The starting design is a 117-residue nanobody (VHH) that sits against a largely helical surface of its target, an antitoxin VbhA domain-containing protein from Alphaproteobacteria.

Target sequence: MPPTPRPAISNEERSRREQEVGFARGSVHFKGGVLSEAVEQLSARYVGGEIDSDELTAAILVAESTRTTAITR

Starting nanobody: QLQLVESGGGLVQAGGSLRLSCTASGSAYYMGWFRQGPGKEREFVASILWSTGSTYYVDSVKGRFTISRDNAKNTLYLQMNSLKSEDTAVYYCAASTFRTYLGMDHWGKGTRVTVSS

Computed backbone of the complex, before any changes:
Amino acid sequence: MPPTPRPAISNEERSRREQEVGFARGSVHFKGGVLSEAVEQLSARYVGGEIDSDELTAAILVAESTRTTAITR
Amino acid sequence: QLQLVESGGGLVQAGGSLRLSCTASGSAYYMGWFRQGPGKEREFVASILWSTGSTYYVDSVKGRFTISRDNAKNTLYLQMNSLKSEDTAVYYCAASTFRTYLGMDHWGKGTRVTVSS
Repeated sequence: MPPTPRPAISNEERSRREQEVGFARGSVHFKGGVLSEAVEQLSARYVGGEIDSDELTAAILVAESTRTTAITR
Repeated sequence: QLQLVESGGGLVQAGGSLRLSCTASGSAYYMGWFRQGPGKEREFVASILWSTGSTYYVDSVKGRFTISRDNAKNTLYLQMNSLKSEDTAVYYCAASTFRTYLGMDHWGKGTRVTVSS
């Protein structure tokens, strides 16, 4: 029996998530860095509603805990 | 404007200990420590979710470093024990003002730690 699909997020919530990610990217760029490819991929899944904010946070912190250049070039 | 001010850096012998402090002028959802060693890129050291106290560490410091907070003083600490020469770096306090952690958007100016053999 397949698992129950996660309900789609609203257009308003998708837009809020897009703005949140865009602002964070801009803040990192102001400091001379870029979001890593891994963080960008995770952020796209968050915006698309595949993962929630807790899941995104955990995945990024795990990626950072294994030595990353997410906040440096 | 969130301001982060680090202190506690200095010169210490290998095997020794230091405690770093970071005072924040306002609230953040996540705070943490990053470091940049000579000729290296800046790397993650440890972070804490301010609301729950949940902590995360890079593997190379687990068991030696402890991140902690004092909510009343908006102060973040890094207790560094069993220091090694490879821990030599400028240590930066950092904060995320986003409820969903996407990276740190506020940074201190850093405090230098030198571990001598």

Residues are numbered sequentially along each chain, without an antibody scheme. In the binder's CDR3 loop, F98 rests against target F23 and A24, T100 hydrogen-bonds to target E20 and Y46, Y101 lies along target T57, I60, L61 and E64, and L102 meets target V21, A24 and L56. Elsewhere, binder Y30, F44, Y56 and D59 touch the target between T57 and S65, and binder W107 lies against target K31.

All structures and outcomes here are computed rather than measured, with each change judged by its predicted interface. Every variant is made from the parent sequence, meaning the best design up to that point, and compared with it.

## Variant 1: Y30→R

Y30→R comes out behind in the prediction, so the starting design remains the parent sequence. The tyrosine rests against target T57, whereas the arginine variant cannot be placed reliably. A flexible, charged side chain may be a poor match for this spot.

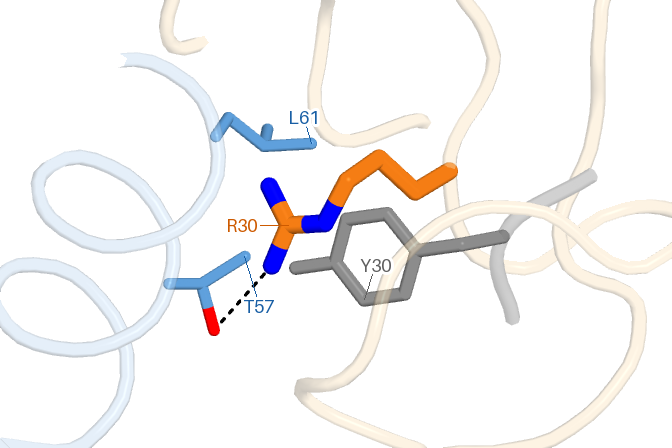
Binder Y30→R near target T57 and L61, with the old side chain in gray, the new one in orange and target residues in blue. In every panel, a dashed line is a polar contact in that particular model; the text counts only contacts that most of the models share.

## Variant 2: T100→I

Predicted affinity increases with T100→I, and the change is carried forward. Threonine's hydrogen bonds to target E20 and Y46 give way to isoleucine packing against target E20, V21, Y46 and S53. Binder L102 also gains contact with target L35 and V39, while binder D59 loses its backbone hydrogen bond to target S65. Nonpolar packing appears to be worth more here than the polar bonds it replaces.

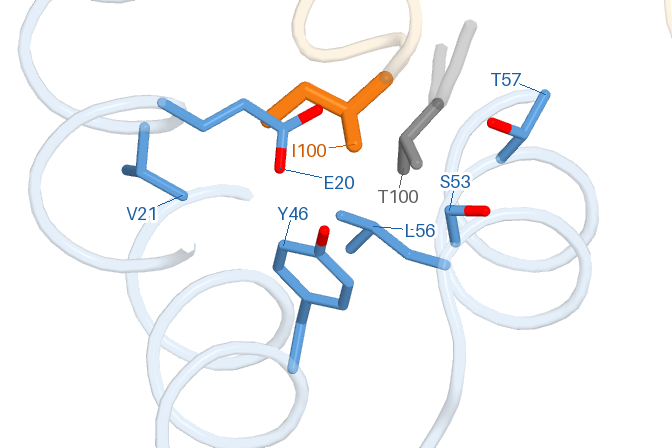
Binder T100→I among target E20, V21, Y46 and S53.

## Variant 3: L102→F

The L102→F variant is predicted to bind worse and is set aside. Both side chains touch target V21 and A24, but phenylalanine trades target L35 and V39 for L56. Binder I100 also loses target E20 and V21, and binder Y30 loses a hydrogen bond to target T57, suggesting that the rigid ring disturbs the surrounding fit.

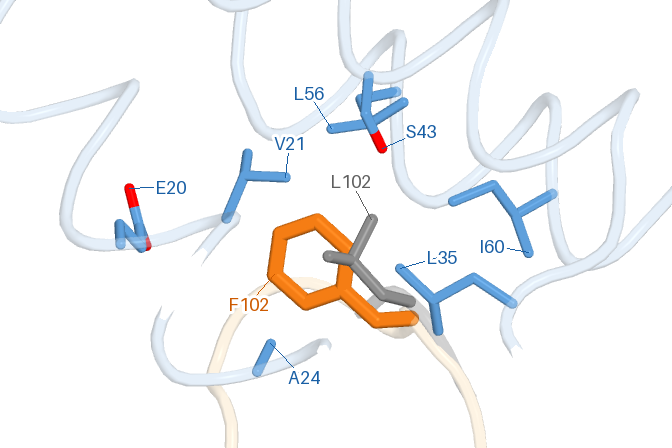
Binder L102→F beside target V21, A24, L35 and L56.

## Variant 4: Y101→P

Y101→P is strongly disfavored by the calculation. The tyrosine lies across target T57, I60, L61 and E64, hydrogen-bonding to E64 and, through the backbone, to T57. Proline has neither the aromatic ring nor a backbone NH, and either loss could explain why no dependable binding arrangement emerges.

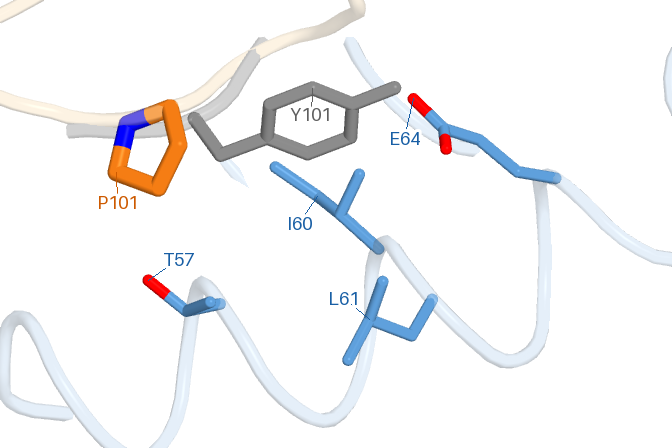
Binder Y101→P with target T57, I60, L61 and E64.

## Variant 5: D105→W

With D105→W, the modelled interaction gets much weaker. The aspartate hydrogen-bonds to target S27, while the tryptophan variant has no well-defined position on the target. Replacing a small polar partner with a bulky ring probably removes that bond and may crowd the site.

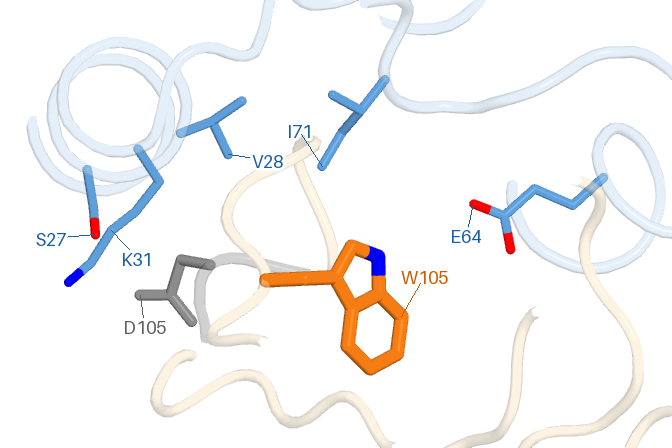
Binder D105→W laid onto the parent's pose, near target S27, V28, K31, E64 and I71.

## Variant 6: I100→P

I100→P falls far behind in the prediction. Isoleucine fits against target E20, V21, Y46 and S53, but with proline the complex is too uncertain to assign contacts. Proline offers less nonpolar reach and restricts the backbone, which may distort CDR3.

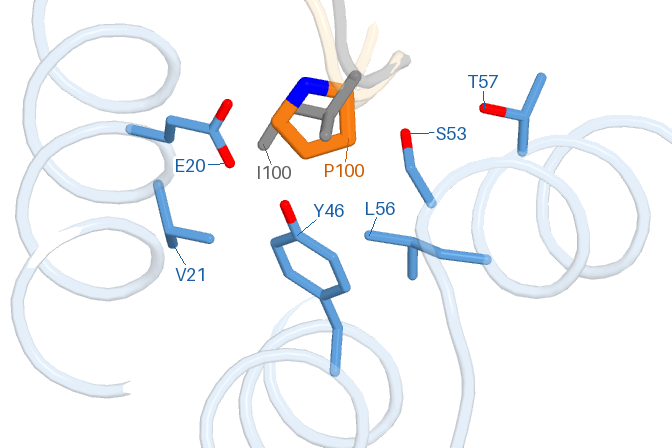
Binder I100→P surrounded by target E20, V21, Y46 and S53.

## Variant 7: Y101→K

Predicted affinity decreases sharply with Y101→K. Lysine could in principle pair with target E64, the tyrosine's hydrogen-bond partner, yet no reliable placement results. A positive charge seems a poor substitute for a broad ring lying over target T57, I60 and L61.

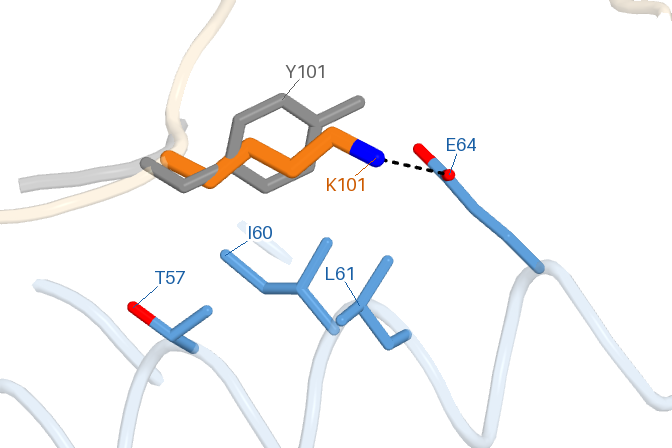
Binder Y101→K facing target T57, I60, L61 and E64.

## Variant 8: M104→F

The calculation strongly disfavors M104→F. Methionine only grazes target V28 and I71, but phenylalanine leaves the binder's position unresolved. Such light contacts do not explain so large a loss, although a rigid ring might not fit where a flexible chain does.

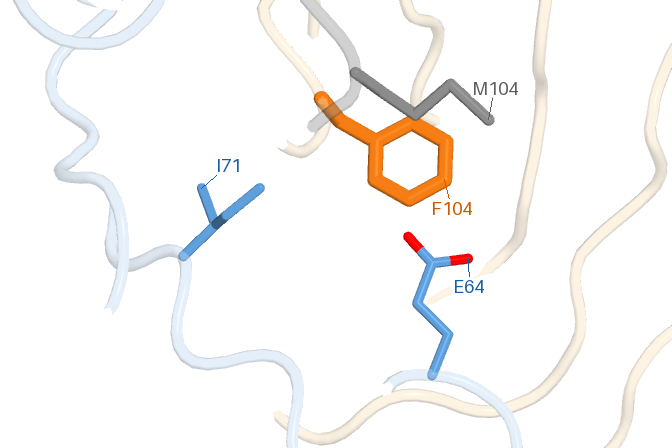
Binder M104→F near target E64 and I71.

## Variant 9: Y101→M

Y101→M is predicted to bind much worse, so tyrosine stays. Methionine is nonpolar, as target I60 and L61 are, but it lacks the flat ring and the hydroxyl suited to target E64. The variant does not settle into a trustworthy pose, which suggests that hydrophobic character alone is insufficient here.

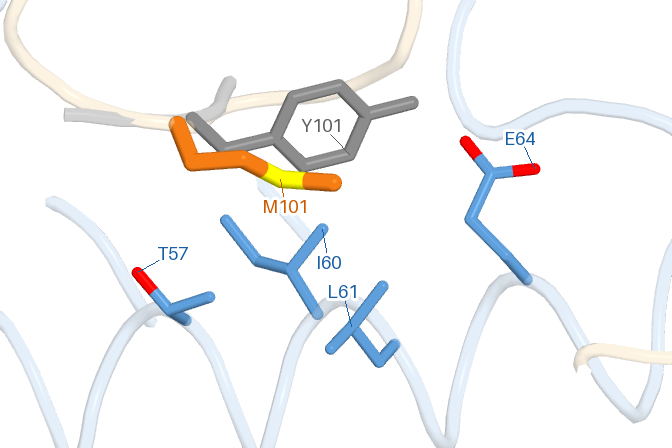
Binder Y101→M alongside target T57, I60, L61 and E64.

## Variant 10: S54→K

With S54→K, the modelled interaction gets much stronger, and this variant becomes the parent sequence. Serine has no consistent partner, whereas the longer, positively charged lysine forms a salt bridge with target D54, the likely source of the gain. Binder F34 also picks up target E64, and binder E41 meets target R67, although binder K40 now lies near the like charge of that arginine.

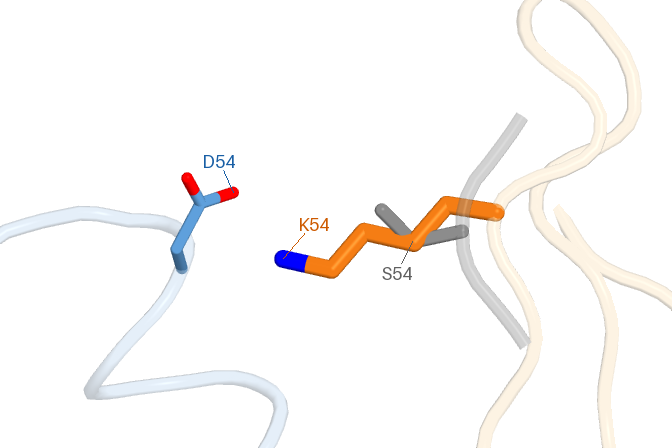
Binder S54→K and target D54, with the old binder laid onto the new pose.

## Variant 11: L102→V

L102→V comes out about level in the prediction, and leucine is retained. Valine keeps target L35 and V39 and exchanges V21 for A24, so a smaller branched side chain appears adequate. Gains elsewhere, including binder S47 against target L61 and a backbone hydrogen bond from binder M104 to target E64, may offset the loss of binder F44's contacts with E64.

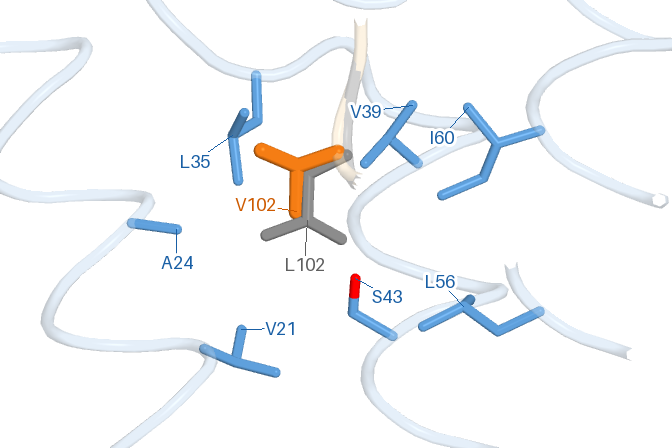
Binder L102→V among target V21, A24, L35 and V39.

## Variant 12: K54→N

K54→N brings a large decrease in predicted affinity. Shorter and uncharged, asparagine loses the salt bridge to target D54 and finds no lasting contact in its place. Binder E41 also leaves target R67, and binder F44 loses its backbone hydrogen bond with target E64. Polarity alone seems unable to replace the charge pair.

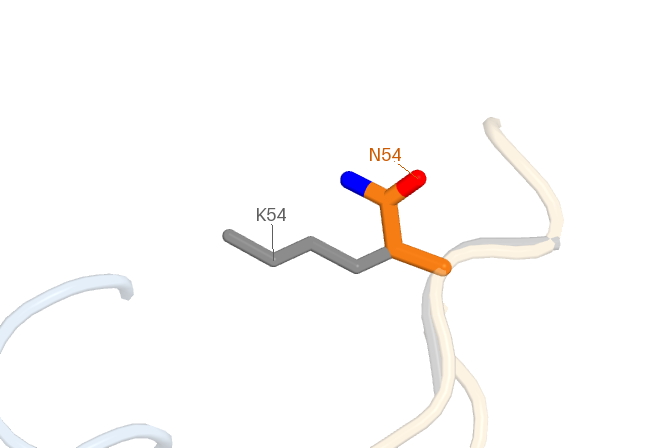
Binder K54→N, with the old binder laid onto the new pose and no target residue near enough to draw.

## Variant 13: Y30→I

Y30→I is favored by the calculation and joins I100 and K54 in the parent sequence. Isoleucine only brushes target T57, where tyrosine makes fuller contact, but binder Y56 now reaches target A58. The contact at position 30 does not itself explain the gain; a compact, uncharged residue may let nearby side chains settle better.

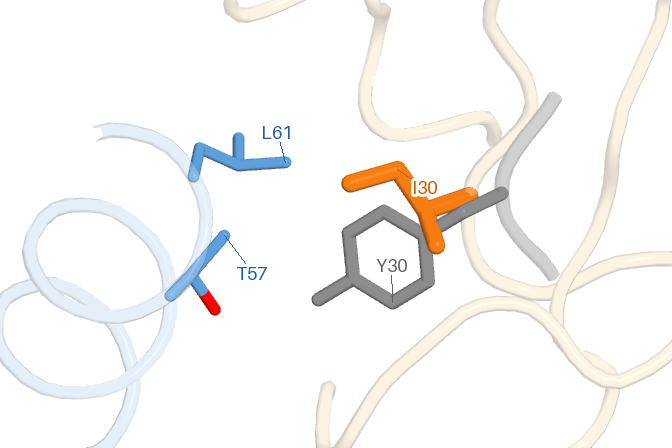
Binder Y30→I next to target T57 and L61.

## Variant 14: L102→Y

The modelled interaction becomes far weaker with L102→Y. Tyrosine keeps target L35 and V39, loses V21, adds A24 and I60, and hydrogen-bonds to S43. However, the binder shifts, gaining some contacts while its F34 loses target E64 and its F44 loses target L61 and the backbone bond to E64. Accommodating the ring appears to cost more than the new contacts return.

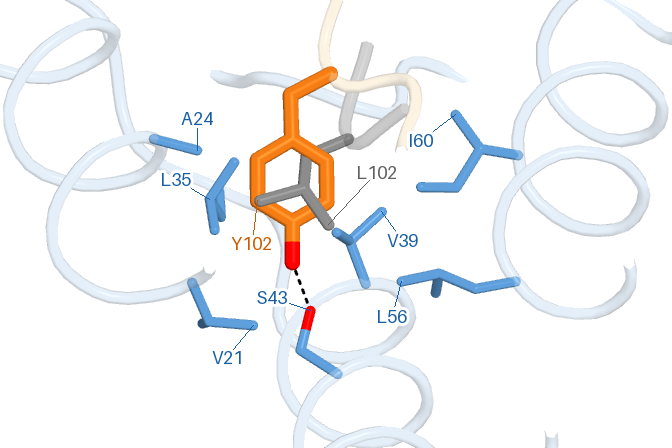
Binder L102→Y with target V21, A24, L35, V39, S43 and I60.

## Variant 15: K54→Y

K54→Y is predicted to bind worse. Tyrosine makes no persistent target contact, and the salt bridge to target D54 disappears. The binder moves, bringing its Y56 onto target V62 but costing its F34 and F44 contacts around target L61 and E64. As with serine and asparagine, the missing positive charge is a plausible cause.

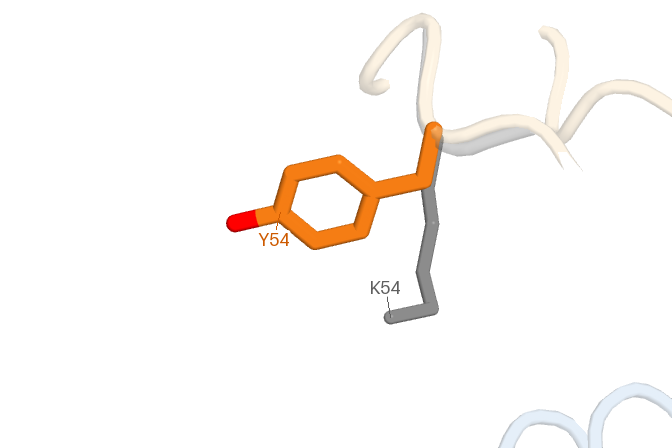
Binder K54→Y, with the old binder overlaid on the new pose and no target residue within drawing range.

## Variant 16: Y101→R

Y101→R comes out far behind in the prediction. Arginine has a flat end group and could pair with target E64, but the variant's placement is uncertain. Its charged group probably cannot reproduce the tyrosine's packing over target T57, I60 and L61.

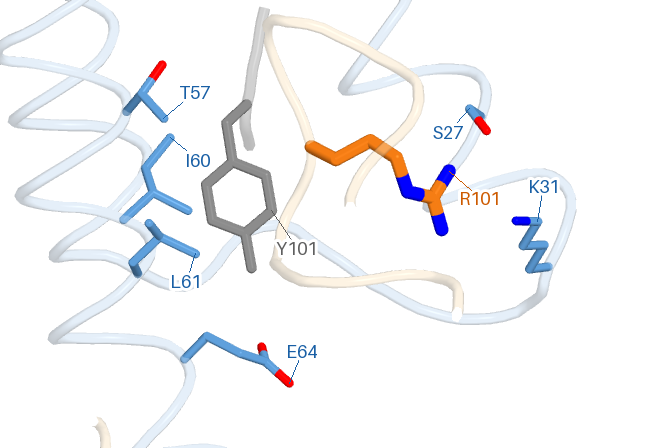
Binder Y101→R amid target S27, K31, T57, I60, L61 and E64.

## Variant 17: Y56→R

Predicted affinity decreases with Y56→R. Tyrosine covers target T57, A58 and L61, while arginine retains only A58 and L61. An aromatic face seems better suited than a charged chain to this uncharged patch of helix.

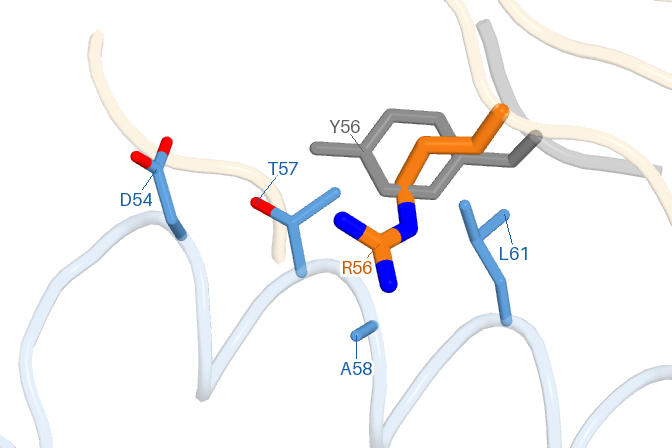
Binder Y56→R beside target D54, T57, A58 and L61.

## Variant 18: L102→F

In the parent sequence carrying I30 and K54, L102→F is strongly disfavored by the calculation. Phenylalanine again touches target V21, A24 and L56 and gives up L35 and V39. Binder I100 exchanges target V21 for S53, and binder K54 loses its salt bridge with target D54, which may explain why the penalty is larger than in variant 3.

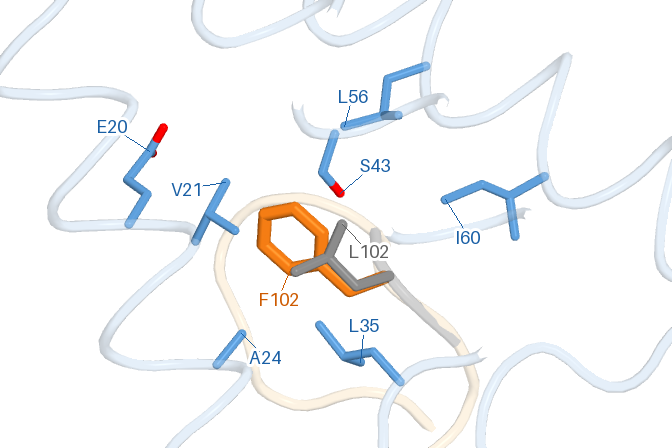
Binder L102→F near target V21, A24, L35 and L56.

## Variant 19: Y101→K

Y101→K, repeated in the current parent sequence, is again predicted to bind much worse and is not kept. Tyrosine still spans target T57, I60, L61 and E64, while lysine yields no convincing complex. The gains at binder positions 30 and 54 apparently cannot compensate for losing this ring and its hydrogen bond.

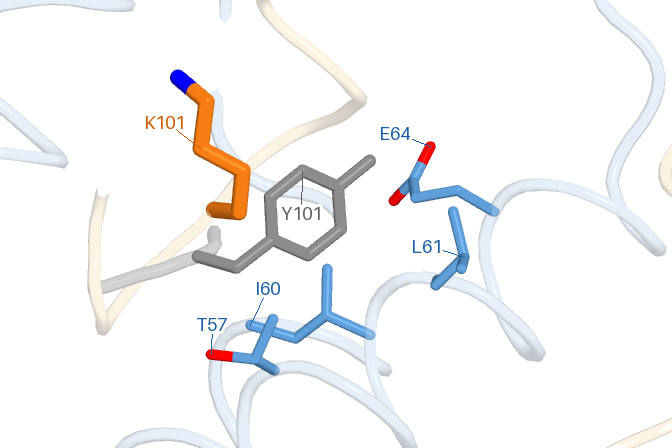
Binder Y101→K with target T57, I60, L61 and E64.

## The resulting design and what the target favors

The best design overall carries Y30→I, S54→K and T100→I. It comes out far ahead of the starting design in the prediction, with a confidently modelled interface.

Final nanobody: QLQLVESGGGLVQAGGSLRLSCTASGSAYIMGWFRQGPGKEREFVASILWSTGKTYYVDSVKGRFTISRDNAKNTLYLQMNSLKSEDTAVYYCAASTFRIYLGMDHWGKGTRVTVSS

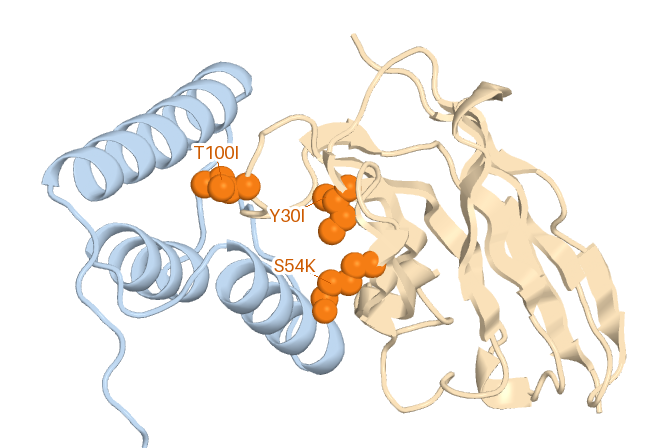
The whole final complex, with the target in pale blue, the binder in pale orange and the side chains that differ from the start as orange spheres.

The predictions favor a CDR3 with a tyrosine between two branched aliphatic residues. Isoleucine at binder position 100 fits against target E20, V21 and Y46. Binder Y101 covers target T57, I60 and L61 and hydrogen-bonds to E64, and none of its tested replacements comes close. At binder position 102, leucine or valine suits the nonpolar surface around target L35 and V39.

Around this core, the calculation favors lysine at binder position 54 opposite target D54, tyrosine at 56 over target T57, A58 and L61, and a compact nonpolar residue at 30. It also supports keeping binder M104 and D105, the latter forming a salt bridge with target K31 in the final model. Binder Y29, F34, F44, V58 and F98 make further contacts, but no variant tests them.

The changes to avoid, according to the predictions, are proline at binder positions 100 and 101, aromatic rings at 102, 104 and 105, neutral residues at 54, and positive charge at 30, 56 and 101. Among the positions tried, added positive charge is favored only at 54, where it reaches an acidic partner without giving up existing packing.